This lesson follows a small designed protein, the binder, as replacements are tried on it against one target: the DUF3293 domain-containing protein from the bacterium Allorhodopirellula solitaria. Every structure and every binding outcome here is a computer prediction made from modelled interfaces, not a laboratory measurement.

Target sequence: MDLTPKSLWRTYGESLIVDERMERVYAGPHADDLPFRAPCFVITAWNPMSEPTGEADNLARNEELWNRLQDQTDQIRAVVGQSPCGDWKEDSFLVAGLAEQEVLQMATDYQQRAIFRLDDESKFVIDPQGNVRDHGARCQ

Starting binder: NRELRMRAKLLRAWYYVLVGMLKSILKDYENGEIDDEEFRERFREFMDQLEKLIESVEEFVESLQ

The target site mixes chemistry. It has acids (Glu14, Glu20, Glu23, Asp32, Asp87), bases (Arg10, Arg21, Arg24), greasy strand residues (Leu16, Val18, Val25), and loops carrying Pro29, His30, Pro84 and Cys85. The binder meets it mostly with helix 1. At the start, binder Arg5 and Lys9 form salt bridges with target Glu23 and Asp32, Leu10 and Ala13 touch the strands, Trp14 and Val17 meet Pro84, and Arg12 and Tyr16 reach His30. Helix 2 lies mostly further back.

Each mutant below is compared with the running best, which is at first the starting binder. Try to answer each question before reading on.

## Positions 2 and 14

Q: Any binding benefit from Arg2→Lys/Trp14→Phe, both on helix 1?

A: Yes, a predicted benefit, and the mutant becomes the running best. Lys2 still touches target Glu23, as Arg2 did, and adds a hydrogen bond to the backbone of Arg21. Phe14 keeps Trp14's contacts with Pro84 and Cys85, perhaps because a smaller aromatic ring is enough there. The two replacements came together, so neither can claim the gain.

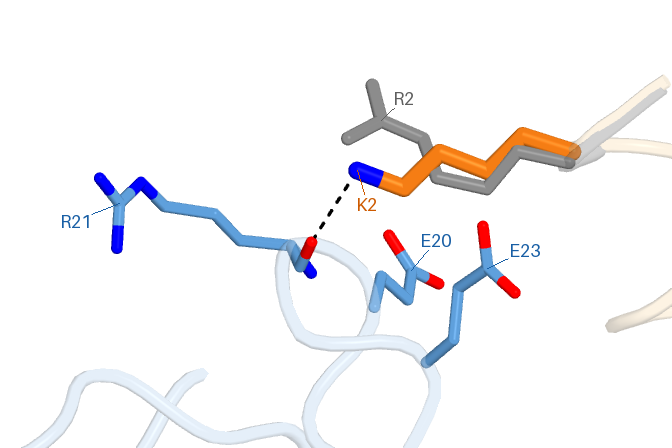
Binder Arg2→Lys, with the old side chain in gray, the new one in orange, and target Glu20, Arg21 and Glu23 in blue. Throughout, dashed lines are the polar contacts of just the one model drawn; a bond that most other predictions lack is treated as absent in the text.

## Positions 14 and 38

Q: Should Phe14→Leu/Glu38→Lys, on helices 1 and 2, be avoided?

A: Yes, predicted binding drops sharply, and the running best stays. Phe14 had rested on target Pro84 and Cys85, while Glu38 had no lasting contact with the target. The model can't place this mutant reliably, so its new contacts can't be read. Leucine is greasy but has no aromatic ring, which may matter beside Pro84, though the charge reversal at 38 could also contribute.

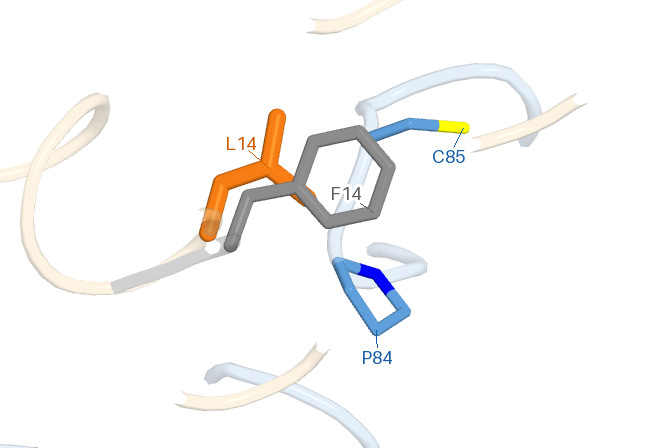
Binder Phe14→Leu beside target Pro84 and Cys85.

## Position 36

Q: Does Asp36→Ala, on helix 2, make this binder stickier to the target?

A: No, it is predicted to be about equally sticky, and the running best is kept. Neither the acidic aspartate nor the small alanine has a stable contact with the target. Removing a charge here probably costs little because the side chain isn't part of the interface.

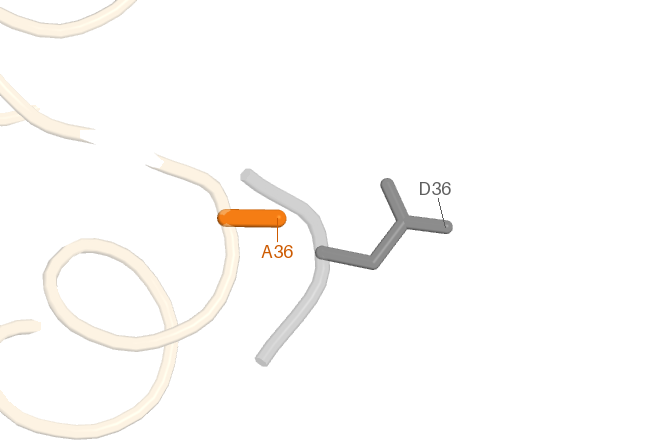
Binder Asp36→Ala, with no target residue close enough to be drawn.

## Position 14, tyrosine

Q: How would Phe14→Tyr change the interaction with the target?

A: It would weaken it, according to the prediction, so Phe14 remains. The tyrosine still touches target Pro84 and Cys85, just as phenylalanine does. What differs is one polar hydroxyl group, which may sit less comfortably in a mostly greasy contact. The contact list alone doesn't show the cost.

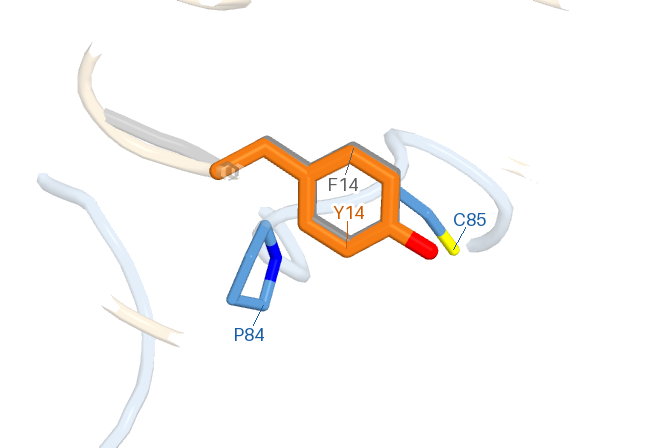
Binder Phe14→Tyr beside target Pro84 and Cys85.

## Positions 9 and 21

Q: Give a verdict on Lys9→Arg/Met21→Arg, both on helix 1: tighter, looser, or same binding?

A: Tighter, by prediction, and both replacements are carried forward. Arg9 keeps the salt bridge with target Asp32 and the contact with Val25. It swaps a hydrogen bond to the backbone of Glu23 for one to the backbone of His30. Arg21 forms a salt bridge with Glu14, which Met21 only grazed. Opposite charges plausibly help at both places, but the pair was tested together. Lys2 loses its hydrogen bond to Arg21's backbone along the way.

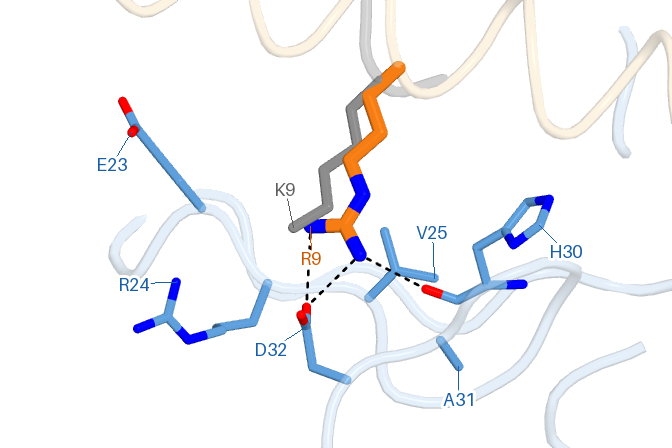
Binder Lys9→Arg near target Glu23, Arg24, Val25, His30, Ala31 and Asp32.

## Position 40

Q: Any binding benefit from Arg40→Val, on helix 2?

A: None predicted, and no harm either, so the running best is unchanged. Arginine is long and charged, valine short and greasy, yet neither holds a contact with the target. Such a large change in chemistry probably passes unnoticed because this position faces no target residue closely.

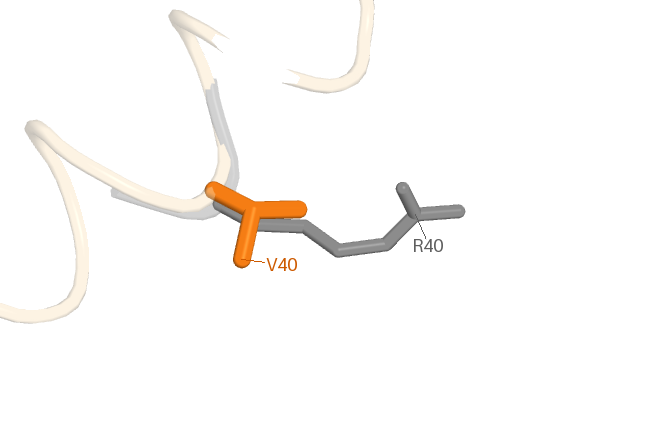
Binder Arg40→Val, with no target residue near enough to be drawn.

## Positions 10 and 38

Q: Should Leu10→Met/Glu38→Pro, on helices 1 and 2, be avoided?

A: Yes, predicted binding falls a long way, and the mutant is set aside. Met10 still touches target Val18, as Leu10 did, and Arg12 even gains a hydrogen bond to His30. Position 38 touches nothing steadily before or after. Proline tends to disrupt helices, so it may disturb the binder itself, but the methionine can't be cleared of blame.

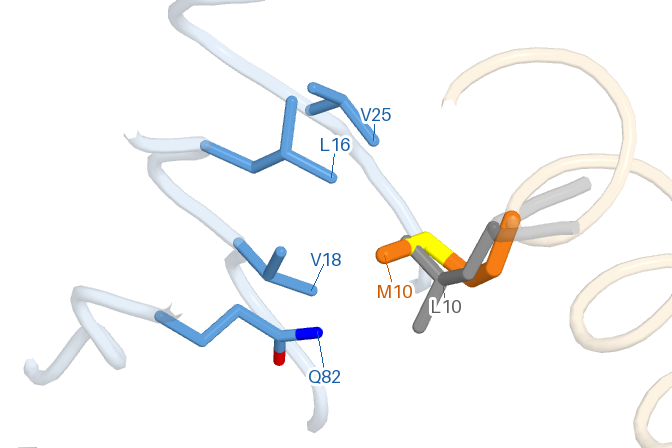
Binder Leu10→Met near target Leu16, Val18, Val25 and Gln82.

## Position 12, histidine

Q: Does Arg12→His, on helix 1, make this binder stickier to the target?

A: No, it is predicted to be less sticky, and Arg12 is retained. The arginine lies against target His30; the shorter histidine only brushes it. That lost contact is the visible difference, but whether it accounts for the drop is uncertain.

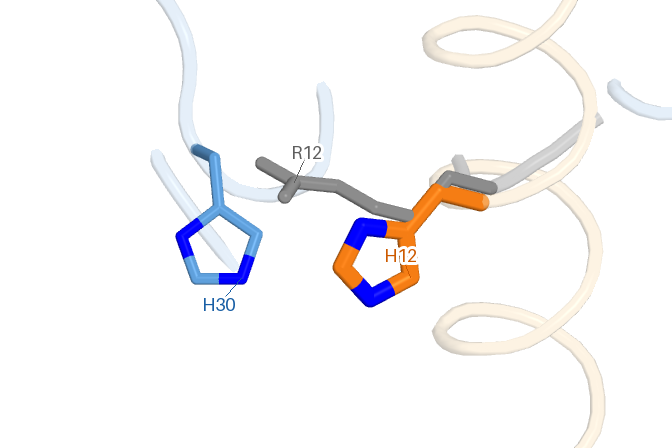
Binder Arg12→His beside target His30.

## Position 12, aspartate

Q: How would Arg12→Asp change the interaction with the target?

A: It likely wouldn't change it: predicted binding is about the same, and the running best keeps Arg12. Aspartate reverses the charge and is shorter, but makes a hydrogen bond to target His30 in place of arginine's broader contact. One interaction may roughly offset the other. A positive charge doesn't seem essential here.

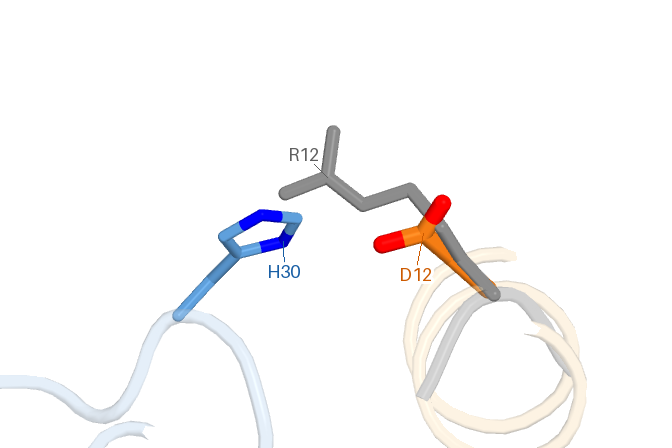
Binder Arg12→Asp beside target His30.

## Position 49

Q: Give a verdict on Gln49→Asp, on helix 2: tighter, looser, or same binding?

A: Tighter, by prediction, and Asp49 joins the running best. This was a single replacement, so the gain belongs to it. The route is unclear, however: Gln49 made only a faint contact with target Cys85, and Asp49 makes no lasting one. Elsewhere, Arg12 picks up a hydrogen bond to His30, but the contacts don't show why a change at 49 would cause that.

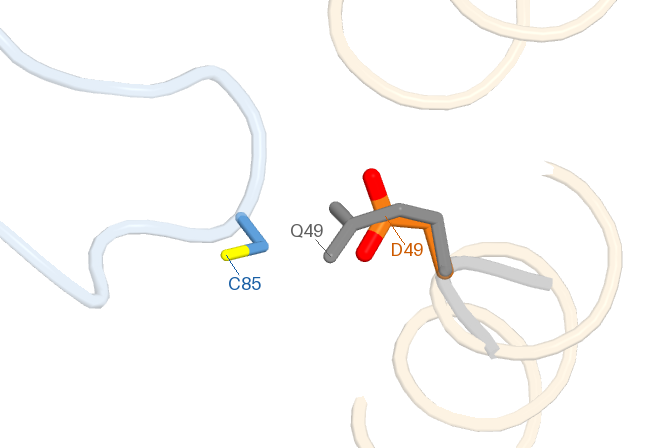
Binder Gln49→Asp near target Cys85.

## Positions 12 and 16

Q: Any binding benefit from Arg12→Leu/Tyr16→Asn, both on helix 1?

A: No predicted benefit, no harm, and the running best stands. Leu12 gives up arginine's contact and hydrogen bond with target His30. Asn16 still touches Pro29 but loses tyrosine's contact with His30. The pair thus leaves His30 largely unattended at no net predicted cost, which suggests contact with it is optional. It also means lost contact alone is a weak explanation for the poorer histidine mutant at 12.

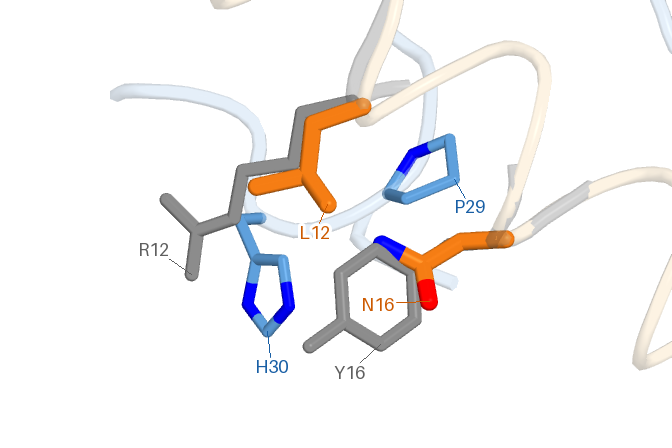
Binder Arg12→Leu/Tyr16→Asn near target Pro29 and His30.

## Positions 10 and 21

Q: Should Leu10→Ile/Arg21→Tyr, both on helix 1, be avoided?

A: Yes, predicted binding drops, and neither replacement is kept. Ile10 sits more firmly against target Val18 than Leu10, whose contacts were light and spread over several residues. Tyr21, though, has no charge to replace arginine's salt bridge with Glu14, and only skims Arg10. Losing that charge pair is a plausible cause, but the isoleucine was not tested separately.

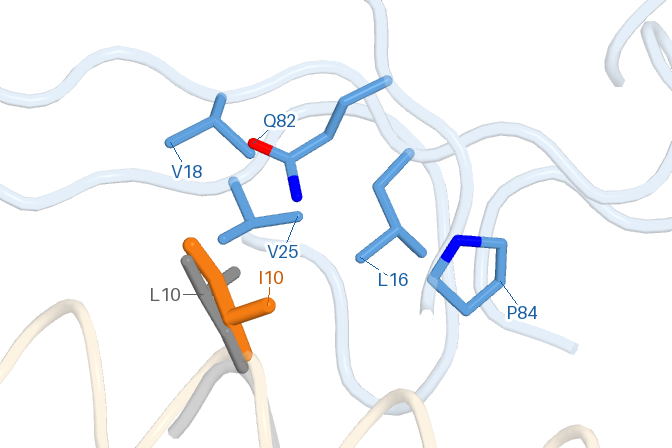
Binder Leu10→Ile near target Leu16, Val18, Val25, Gln82 and Pro84.

## Positions 2 and 17

Q: Does Lys2→Tyr/Val17→Pro, both on helix 1, make this binder stickier to the target?

A: No, far less sticky by prediction, and the running best holds. Lys2 had touched target Glu23, and Val17 had touched Glu14, Pro29 and Pro84. The model gives no dependable placement for the mutant, so neither new side chain can be read. Proline within a helix is a likely source of trouble, though Tyr2 also removes a positive charge near an acid.

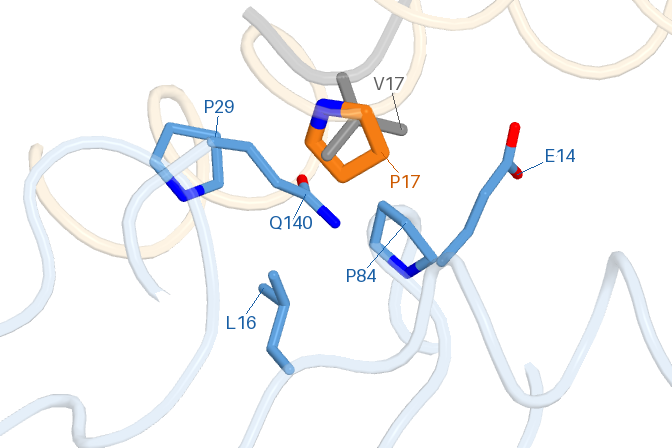
Binder Val17→Pro, laid onto the earlier design's pose, near target Glu14, Leu16, Pro29, Pro84 and Gln140.

## Position 47

Q: How would Met47→Val, on helix 2, change the interaction with the target?

A: It would strengthen it, the prediction says, and Val47 is carried forward. As the only replacement, it owns the gain. Yet neither methionine nor the smaller, still greasy valine has a lasting target contact. Lys2 regains its hydrogen bond to the backbone of target Arg21, but the contacts don't reveal how position 47 brings about the improvement.

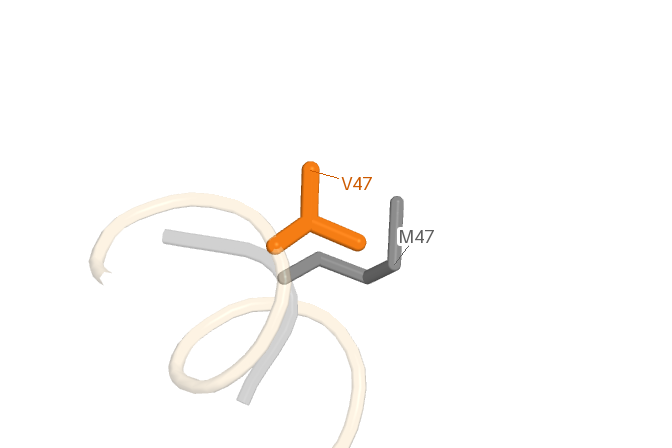
Binder Met47→Val, with no target residue close enough to be drawn.

## Positions 10 and 13

Q: Give a verdict on Leu10→Gln/Ala13→Ser, both on helix 1: tighter, looser, or same binding?

A: Looser, by prediction, so the running best stays as it was. Leu10's contact with target Val18 fades to light touches on Val18, Gln82 and Pro84. Ser13 keeps alanine's contacts with Leu16 and Pro29. On helix 2, Arg42 loses Arg10 and Lys52 loses Cys85. Polar glutamine probably suits greasy Val18 poorly, but the added serine hydroxyl could also matter.

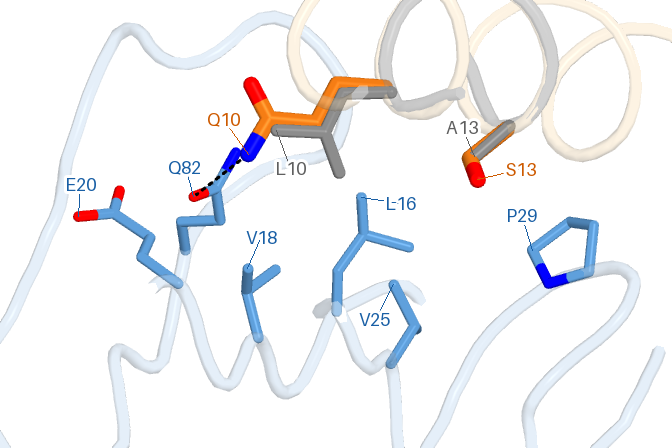
Binder Leu10→Gln/Ala13→Ser near target Leu16, Val18, Glu20, Val25, Pro29 and Gln82.

## Positions 9 and 42

Q: Any binding benefit from Arg9→Ala/Arg42→Glu, on helices 1 and 2?

A: None. It's a serious predicted liability, and the mutant is dropped. Ala9 is too short and uncharged to replace arginine's salt bridge with target Asp32, hydrogen bond to His30's backbone, or contact with Val25. Glu42 does form salt bridges with Lys6 and Arg10, where Arg42 had faced a like charge. Those new pairs don't rescue the mutant. Losing Arg9 is a plausible main cause, not an isolated one.

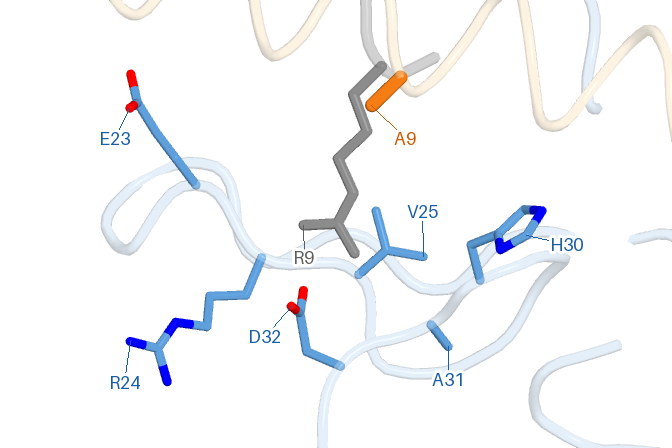
Binder Arg9→Ala near target Glu23, Arg24, Val25, His30, Ala31 and Asp32.

## Position 17

Q: Should Val17→Leu be avoided?

A: Yes, predicted binding drops, and Val17 remains. Leucine keeps the contacts with target Pro29 and Pro84 and adds Leu16, but gives up Glu14. Nearby, Leu10 loses its contact with Val18. Leucine is just as greasy but larger, so its extra bulk may fit less well here.

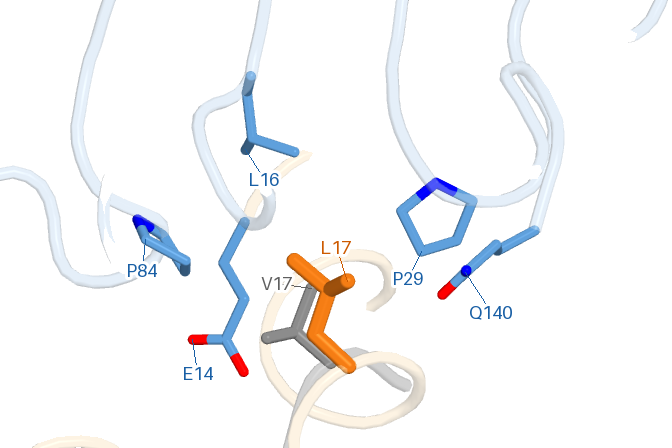
Binder Val17→Leu near target Glu14, Leu16, Pro29, Pro84 and Gln140.

## Positions 14 and 21

Q: Does Phe14→Tyr/Arg21→His, both on helix 1, make this binder stickier to the target?

A: No, much less sticky by prediction, and the running best survives. Tyr14 again keeps target Pro84 and Cys85. His21 trades the salt bridge with Glu14 for a hydrogen bond and direct contact, while Val17 loses Glu14 and Arg42 loses Arg10. Tyrosine at 14 also looked poorer by itself in an earlier background; histidine's weaker positive character may add to the cost.

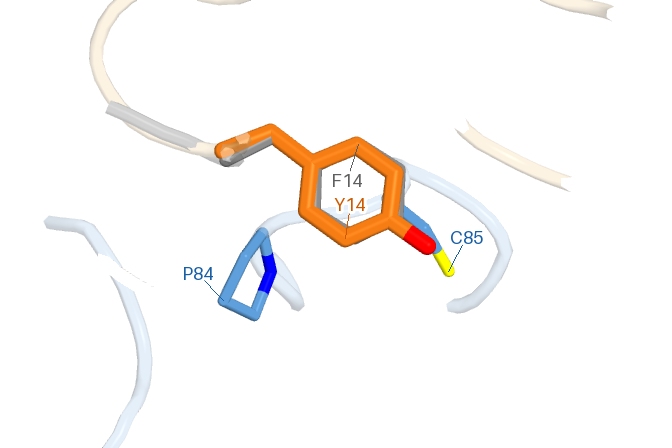
Binder Phe14→Tyr beside target Pro84 and Cys85.

## Positions 6 and 42

Q: How would Met6→Ser/Arg42→Ile, on helices 1 and 2, change the interaction with the target?

A: It would weaken it greatly, by prediction, so neither replacement is adopted. Ser6 is too small to keep methionine's contact with target Glu23, and Ile42 loses Arg42's contact with Arg10. Lys2 gains a salt bridge with Glu23, but Arg5 loses its own, and Leu10 lets go of Val18. The damage is spread out, and the pair doesn't show which replacement begins it.

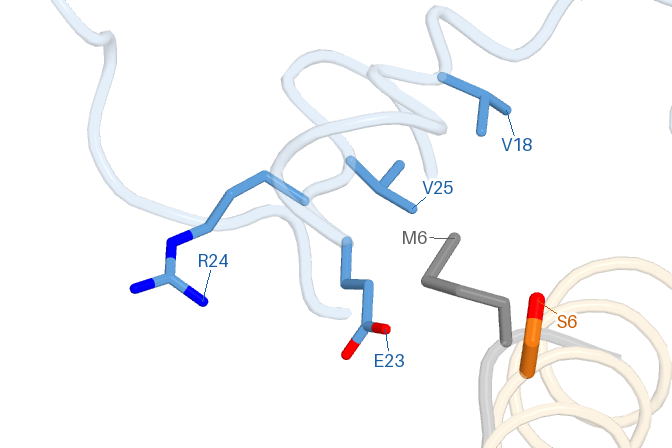
Binder Met6→Ser near target Val18, Glu23, Arg24 and Val25.

## The design that stands

The final running best carries Arg2→Lys/Lys9→Arg/Trp14→Phe/Met21→Arg/Met47→Val/Gln49→Asp. It is predicted to bind far better than the starting binder.

Final binder: NKELRMRARLLRAFYYVLVGRLKSILKDYENGEIDDEEFRERFREFVDDLEKLIESVEEFVESLQ

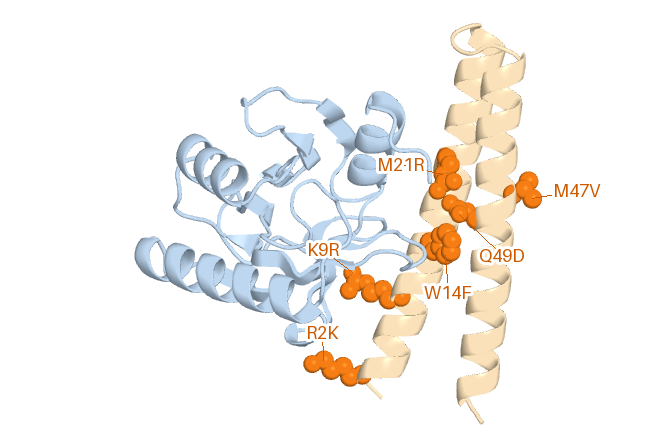
The whole final complex, with the target in pale blue, the binder in pale orange, and the side chains that differ from the start as orange spheres.

## What this target wants from a binder

The predictions favor a helix 1 that matches the target's charges and greasy patches in turn. Near Glu23 and Asp32, positive side chains suit positions 2, 5 and 9: Lys2, Arg5 and Arg9 all find partners there. Arg21 pairs with Glu14, and both mutants that replaced it fared worse, though each carried a second replacement.

Between the charges, the predictions favor greasy side chains of the right size. Position 14 does best with phenylalanine against Pro84 and Cys85; tyrosine alone is worse. Position 17 favors valine over leucine. Leucine at 10 is the safest choice against Val18, since every mutant altering it lost ground, but always alongside another replacement. The same caution applies to Met6 and Arg42.

Position 12 is more forgiving: aspartate is neutral, and so is leucine paired with Asn16, while histidine is worse. Positions 36 and 40 also tolerate change. Yet distance from the target doesn't guarantee silence, because Asp49 and Val47 each improve the prediction without a lasting contact of their own.

What to avoid, then, is proline in the helices, polar groups at the greasy positions, and trading away the positive charges that face the target's acids. The proline and charge lessons rest on paired replacements, so they are best held as strong suspicions.